Interviewer: The target is Dps, a DNA-binding ferritin-like protein: MIEDLVSRVFAMRNAAHLAHWSTKSYAEHKALGKFYDELIDKIDSIIEAYQGWFGLIGEVRMIVMSKKDIAEAIRTDLTWMGANRDKICKKNTMMENLIDDLMQLYSTTHYKLVNLK

The starting minibinder is: SKEERRLKKLIAELKENIPIEKIFIPEDKQNVIDIKAKYPRLKASTEENGGERAEAAAQEIEEHKKYVVTLKKMLARAKRRLKQAKAELAEAQS

Folding the sequences together gives this model.
């Protein structure tokens, strides 16, 4: 499960970076720039904690984001994370805090992309 | 102070995030309603992939339901963190 999270976050980071370059909206440009930068810091913290508690992660399959609309892509993966939070965290409180922080980043970015111009 | 700046930043972030996350609860509940309305037609479908589509819809319903539970937990935690951070800031300023 954790390897699937990493696959999704790396694909999202790349998709967000590309959307950051292609958008004509200054508000979206700023929101996406902050998003993909913070994504890397958050996934790094998550994986370091995970490996400290549970050992090295397995192979991560590199995937490409299939959705063209970055806000829709963020919303889809946010829903996936929420549904799989307990499987990812394995009842570890530190992992729950870190995953909640990642989900907050997705939530606030989605809100900004949808509601701010 | 450094601690006061940290607490002020945390409070501002929590005040921004809580109302945003609250918006997702009714949205995901509505998604469950919408999928359930389509689910009987998907399950009754005689198309070649009708069974797979029905299973995908059931999985999607379950994912949204689990996310609503997660959202409620996250909101409760965020509200507790905000209350604690406000109390800590007030003590640091006294």
């Amino acid at each position: 499960m954790i390897e699937d999270l990493v696959s999704r976050v790396f694909a999202m980071r790349n998709a967000a970076h590309l959307a950051h370059w292609s958008t004509k909206s200054y508000a979206e440009h700023k929101a996406l720039g902050k998003f993909y930068d913070e994504l890397i810091d958050k996934i790094d913290s998550i994986i370091e904690a995970y490996q400290g508690w549970f050992g090295l992660i397995g192979e991560v399959r590199m995937i490409v984001m299939s959705k063209k609309d970055i806000a829709e892509a963020i919303r889809t993966d946010l829903t996936w994370m929420g549904a799989n939070r307990d499987k990812i965290c394995k009842k570890n409180t530190m992992m729950e805090n870190l995953i909640d922080d990642l989900m907050q980043l997705y939530s606030t970015t989605h809100y900004k992309l949808v509601n701010l111009k | 102070s450094k601690e006061e700046r940290r607490l002020k930043k945390l409070i501002a972030e929590l005040k921004e995030n809580i109302p945003i996350e609250k918006i997702f609860i009714p949205e995901d509940k509505q998604n469950v309603i919408d999928i359930k309305a389509k689910y009987p037609r998907l399950k009754a479908s005689t198309e070649e992939n009708g069974g797979e589509r029905a299973e995908a819809a059931a999985q999607e319903i379950e994912e949204h339901k689990k996310y609503v539970v997660t959202l409620k937990k996250m909101l409760a935690r965020a509200k507790r963190r905000l209350k604690q951070a406000k109390a800590e800031l007030a003590e640091a300023q006294s």

All structures and changes in binding here are predictions, not measurements.

Judge the binder's D28H/Y67R variant: does binding to the target drop?

Designer: Yes, predicted binding drops. In the starting binder, Asp28 forms a salt bridge with target Arg75, and Tyr67 lies against target Leu78, Thr79, Gly82 and Met103. The variant has no reliable placement. Losing the acid or putting a charge on that largely nonpolar patch could be responsible.

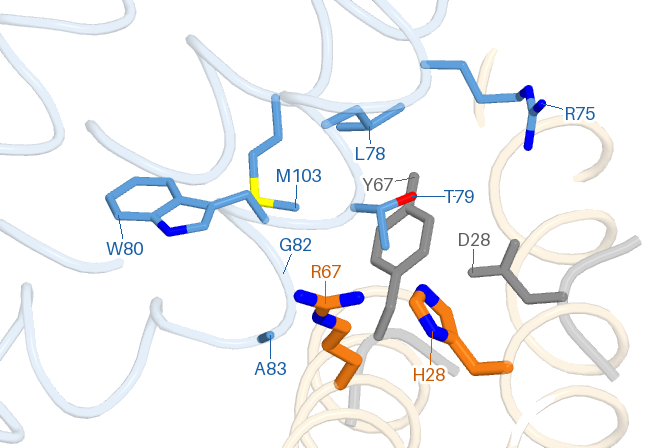
Y67R and D28H, with old side chains gray, new ones orange and target residues blue, including Arg75, Leu78 and Met103. Each close-up shows one of several predicted models, with close polar atoms joined by dashes; the discussion ignores those that don't recur across predictions.

Interviewer: Does F24Y/R77P strengthen or weaken the complex?

Designer: It weakens the modelled complex and leaves its arrangement uncertain. Binder Phe24 originally rests on target Arg75, Leu78 and Ser107, while binder Arg77 hydrogen-bonds to target Asn97. Proline may disrupt the binder's second helix, though tyrosine's added hydroxyl could also matter.

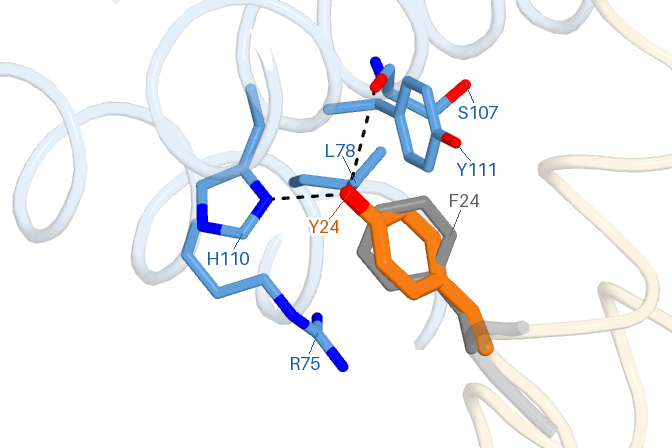
F24Y beside target Arg75, Leu78 and Ser107.

Interviewer: Is the effect of F24T/M74Y on affinity positive, negative or null?

Designer: Negative, as predicted, with no dependable pose. Threonine offers much less surface than binder Phe24, and a rigid ring may fit poorly where flexible binder Met74 meets target Asp100 and Met103.

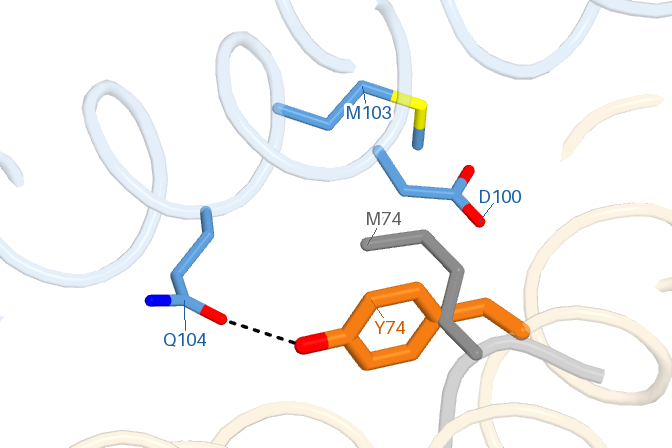
M74Y with target Asp100, Met103 and Gln104.

Interviewer: If H64N/K73E were made, would binding suffer?

Designer: No, it is expected to hold steady. Binder Lys73 sits near the similarly charged target Arg85. Glu73 makes a salt bridge there but approaches target Asp86, perhaps trading one repulsion for another. Binder Asn64 only grazes target Thr79, which His64 leaned on. Despite new contacts elsewhere, the start remains the best design so far.

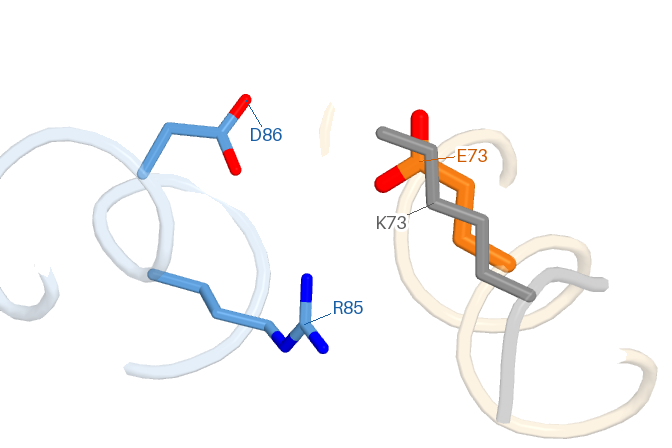
K73E near target Arg85 and Asp86.

Interviewer: Does E21N/E88A improve binding?

Designer: Yes, predicted binding improves greatly, and both substitutions carry forward. Binder Asn21 hydrogen-bonds to target Gln104, just as Glu21 did, and binder position 88 has no lasting target contact before or after. Shedding negative charge might suit a site containing target Asp100 and Asp101, but the contacts don't explain the gain or show which substitution supplies it.

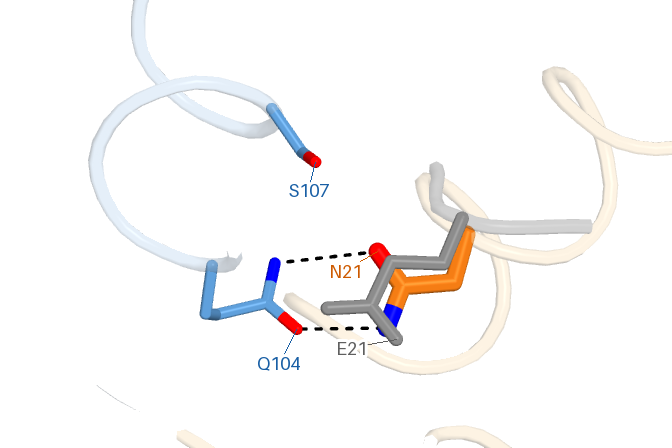
E21N beside target Gln104 and Ser107.

Interviewer: Judge E27I/E63S on that new background: does binding drop?

Designer: Yes, it drops sharply in the prediction. Isoleucine cannot keep binder Glu27's salt bridge to target Arg75, and serine has less reach than binder Glu63, which touches target Ala83. Without a trustworthy pose, the cause stays open.

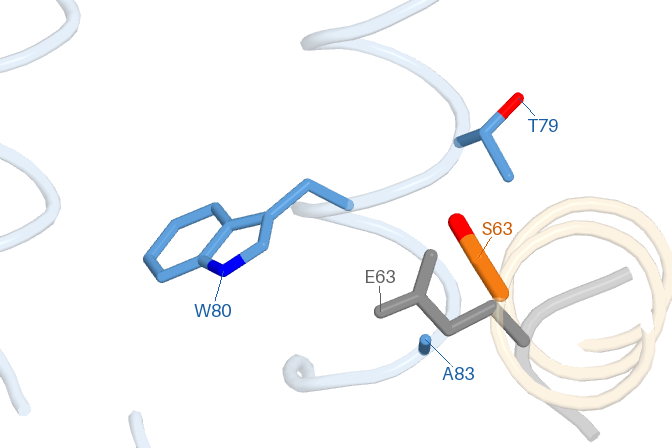
E63S, with the variant laid onto the earlier design's pose, near target Thr79, Trp80 and Ala83.

Interviewer: Does N17V/E63M strengthen or weaken the complex?

Designer: It weakens the computed complex. Binder Val17 still touches target Gln104 but lacks Asn17's hydrogen bond to target Thr108, and binder Asn21 loses its bond to Gln104. Binder Met63 adds contact with target Thr79, and binder Glu16 pairs with target Lys112, apparently without making up the loss.

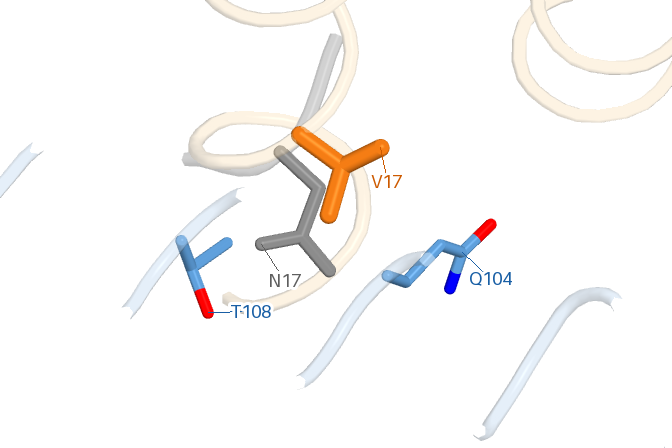
N17V with target Gln104 and Thr108.

Interviewer: Is the effect of N17Q/H64L positive, negative or null?

Designer: Negative for predicted affinity. Binder Gln17 keeps an amide yet also loses the hydrogen bond to target Thr108, suggesting that asparagine's length matters. Binder Leu64 scarcely reaches target Thr79, which may contribute.

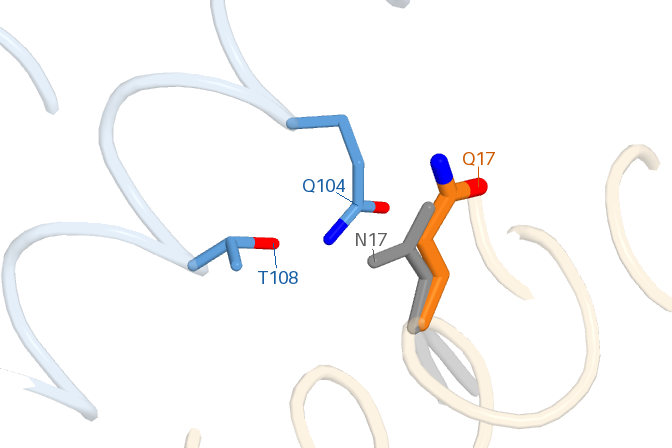
N17Q beside target Gln104 and Thr108.

Interviewer: Would binding suffer with H64K/R81T?

Designer: Yes, it is predicted to suffer. Binder Lys64 only brushes target Thr79, and Thr81 gives up Arg81's marginal contact with target Asp101. Binder Ile20 and Phe24 also lose touch with target Ser107 and His110, respectively, hinting at a wider loosening.

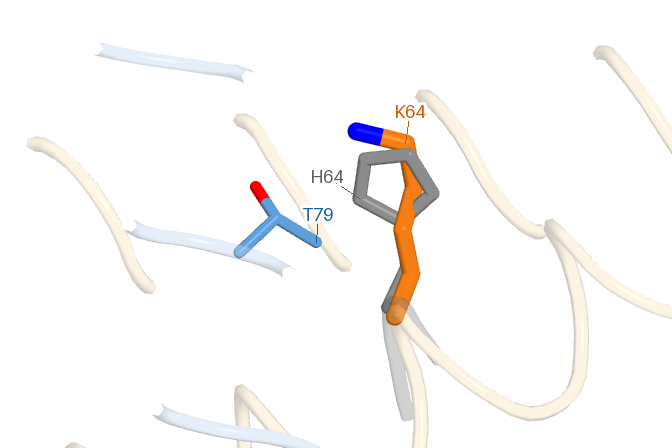
H64K next to target Thr79.

Interviewer: Does E63L/K66R improve binding?

Designer: No, it makes predicted binding much worse. Both new side chains still rest against target Ala83, while binder His64 slips off target Thr79. That small change doesn't account for so large a decline.

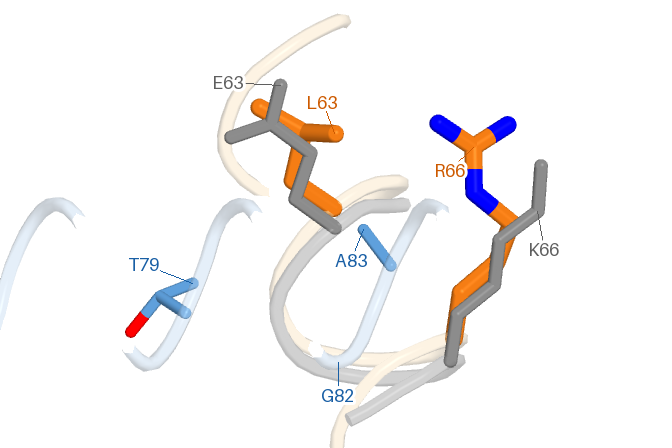
K66R and E63L near target Thr79, Gly82 and Ala83.

Interviewer: Judge I20N/K66D: does binding drop?

Designer: Yes, computed binding falls steeply. Binder Ile20 nestles against target Ser107, Thr108 and Tyr111, whereas polar Asn20 retains only Tyr111. Binder Asp66 leaves target Ala83, and binder His64 and Tyr67 lose packing around target Thr79. Both helices seem less well seated.

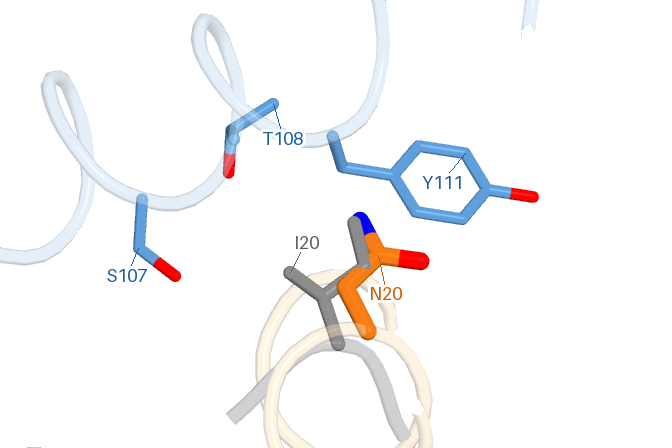
I20N with target Ser107, Thr108 and Tyr111.

Interviewer: Does N17T/E63W strengthen or weaken the complex?

Designer: It greatly weakens the predicted complex, and no convincing arrangement emerges. Threonine may be too short to reproduce binder Asn17's bond to target Thr108, and tryptophan may be hard to accommodate near target Ala83.

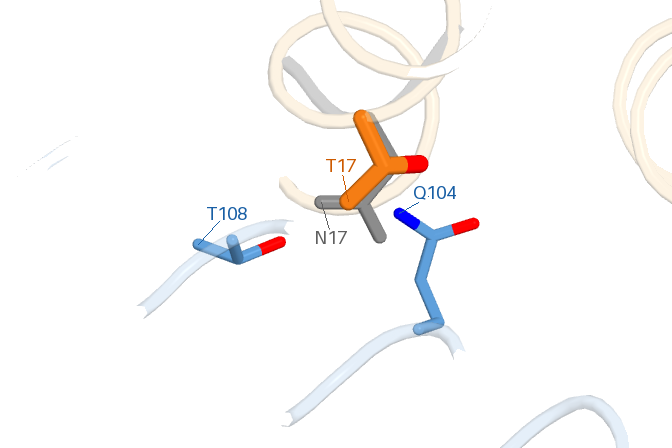
N17T near target Gln104 and Thr108.

Interviewer: Is the effect of F24M/Y67V positive, negative or null?

Designer: Roughly null in the prediction, so the pair is not adopted. Binder Met24 keeps phenylalanine's contacts with target Arg75, Leu78 and Ser107, though not His110. Binder Val67 holds target Thr79 and Gly82 but loses Leu78 and Met103. These nonpolar replacements seem tolerable, perhaps helped by a new salt bridge from binder Glu16 to target Lys112.

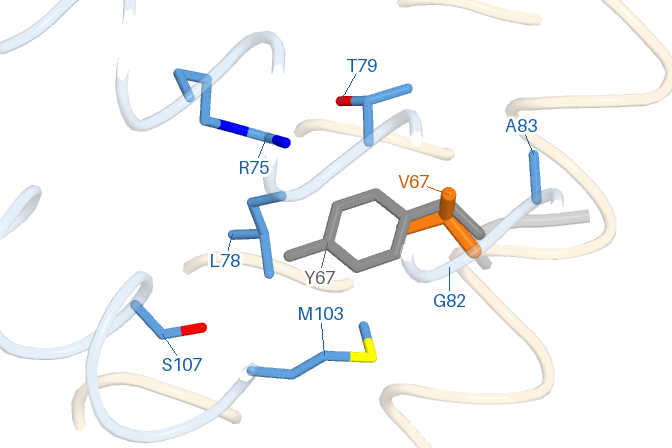
Y67V with target Leu78, Thr79, Gly82 and Met103.

Interviewer: If I23Q/Y67R were made, would binding suffer?

Designer: Yes, modelled binding suffers badly, and the binder cannot be placed with confidence. Binder Ile23 normally touches target Tyr111, so both substitutions put polar groups where there was hydrophobic packing. Arg67 again accompanies a decline, though neither step isolates it.

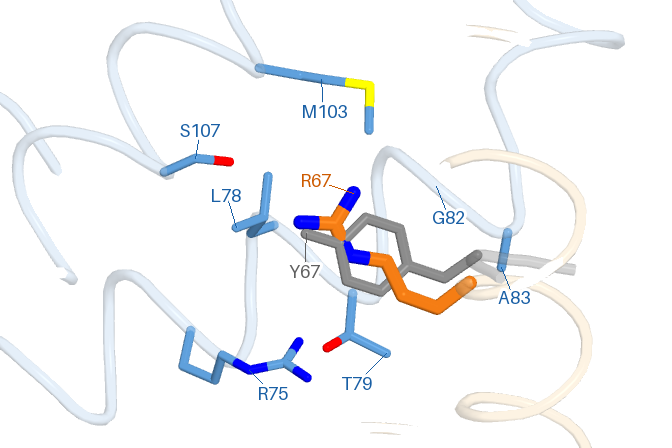
Y67R beside target Leu78, Thr79, Gly82 and Met103.

Interviewer: Does I20S/H64S improve binding?

Designer: No, predicted binding is far worse, with no settled pose. Small, polar serines probably cannot replace binder Ile20's packing around target Tyr111 or binder His64's against target Thr79.

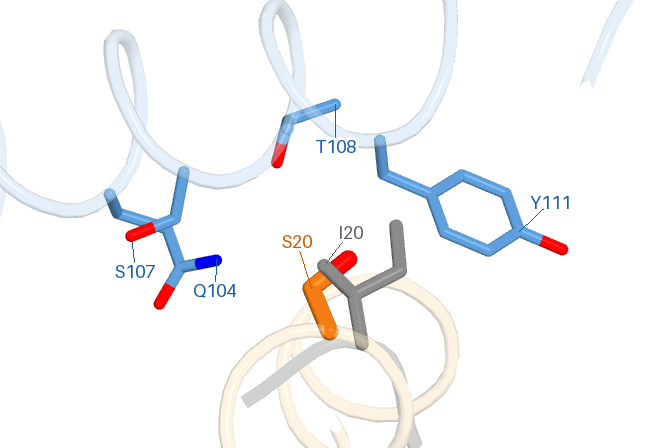
I20S near target Ser107, Thr108 and Tyr111.

Interviewer: Judge N21L/K73D: does binding drop?

Designer: Yes, it is computed to drop. Binder Leu21 cannot make Asn21's hydrogen bond to target Gln104. Binder Asp73 pairs with target Arg85, but forfeits lysine's bridge to target Asp86 and approaches target Asp100. With both charges nearby, reversal seems to bring mixed returns. Binder Phe24 and Asp28 also lose target Arg75.

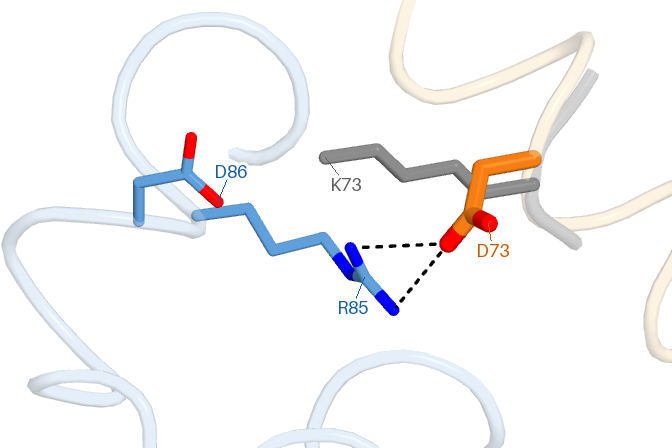
K73D with target Arg85 and Asp86.

Interviewer: Does N31L/T70V strengthen or weaken the complex?

Designer: It weakens it in the prediction. Binder Val70 preserves threonine's packing against target Gly82, Arg85 and Met103, but has no hydroxyl to bond with the Gly82 backbone. That is a plausible cost, although binder Lys73 also loses its bridge to target Asp86, and binder position 31 its faint contact with target Arg75.

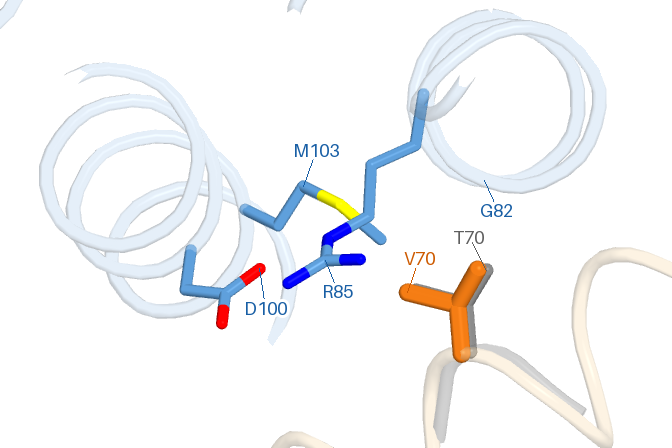
T70V beside target Gly82, Arg85 and Met103.

Interviewer: Is the effect of I20T/D28E positive, negative or null?

Designer: Strongly negative for expected affinity, and the pose is unresolved. Threonine is branched like binder Ile20 but smaller and more polar, while glutamate lengthens the binder acid that pairs with target Arg75. Each polar replacement of Ile20 accompanies a large decline, suggesting a need for hydrophobic bulk, although each comes with another substitution.

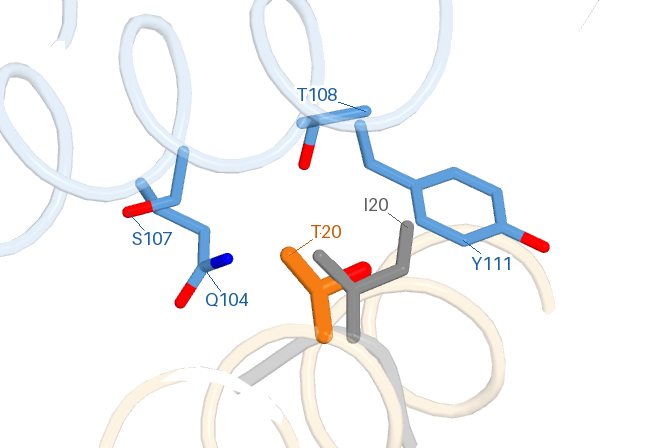
I20T with target Ser107, Thr108 and Tyr111.

Interviewer: If F24M/T70W were made, would binding suffer?

Designer: No, predicted binding would actually improve greatly, and both substitutions are kept. Binder Trp70 gives up threonine's bond to the target Gly82 backbone, hydrogen-bonds to target Asp100, and spreads over target Met103, Gln104 and Ser107. Its indole offers a broad surface and a hydrogen-bond donor together, which plausibly suits this patch.

The interface shifts too. Binder Met24 now meets target Ser107 and Tyr111. Binder Glu27 and Asp28 release target Arg75, while binder Glu16 bridges to target Lys34 and Lys112. F24M appeared earlier in a neutral step, which points toward Trp70, but it had a different partner then, so the gain belongs to the pair.

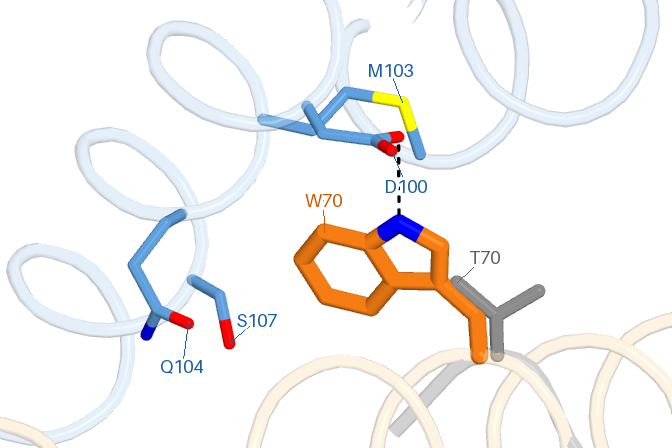
T70W, with the old binder laid onto the new pose, beside target Asp100, Met103, Gln104 and Ser107.

Interviewer: Which design is best overall?

Designer: The one carrying E21N/F24M/T70W/E88A, predicted to bind far better than the start, with a confidently modelled interface: SKEERRLKKLIAELKENIPINKIMIPEDKQNVIDIKAKYPRLKASTEENGGERAEAAAQEIEEHKKYVVWLKKMLARAKRRLKQAKAALAEAQS

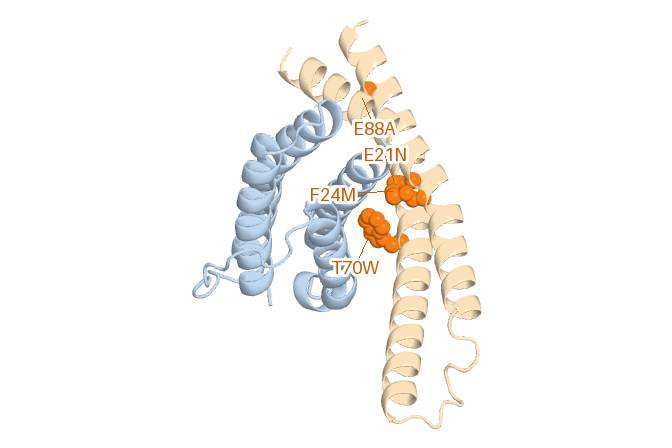
The whole final complex, with the target pale blue, the binder pale orange and the E21N/F24M/T70W/E88A side chains as orange spheres.

Interviewer: What does this target want from a binder?

Designer: On the binder's first helix, the predictions favor nonpolar Ile20, Ile23 and Met24 around target Tyr111. Beside them they favor short amides, with Asn17 bonding to target Thr108 and Asn21 to target Gln104.

On the second helix, the favored design lays Trp70 and Met74 across the target stretch from Asp100 to Ser107, with binder Tyr67 against target Arg75 and Leu78. Complementary charges surround this core: binder Lys73, Arg77 and Arg81 meet target Asp100 or Asp101, binder Glu16 meets target Lys34 and Lys112, and binder Glu63 meets target Arg75.

The predictions argue against polar residues at binder position 20, arginine at 67, proline within the second helix, and replacing Asn17 or Glu63. Reversing the charge at 73 shows no benefit. Because every step pairs substitutions, these preferences for single positions remain inferences.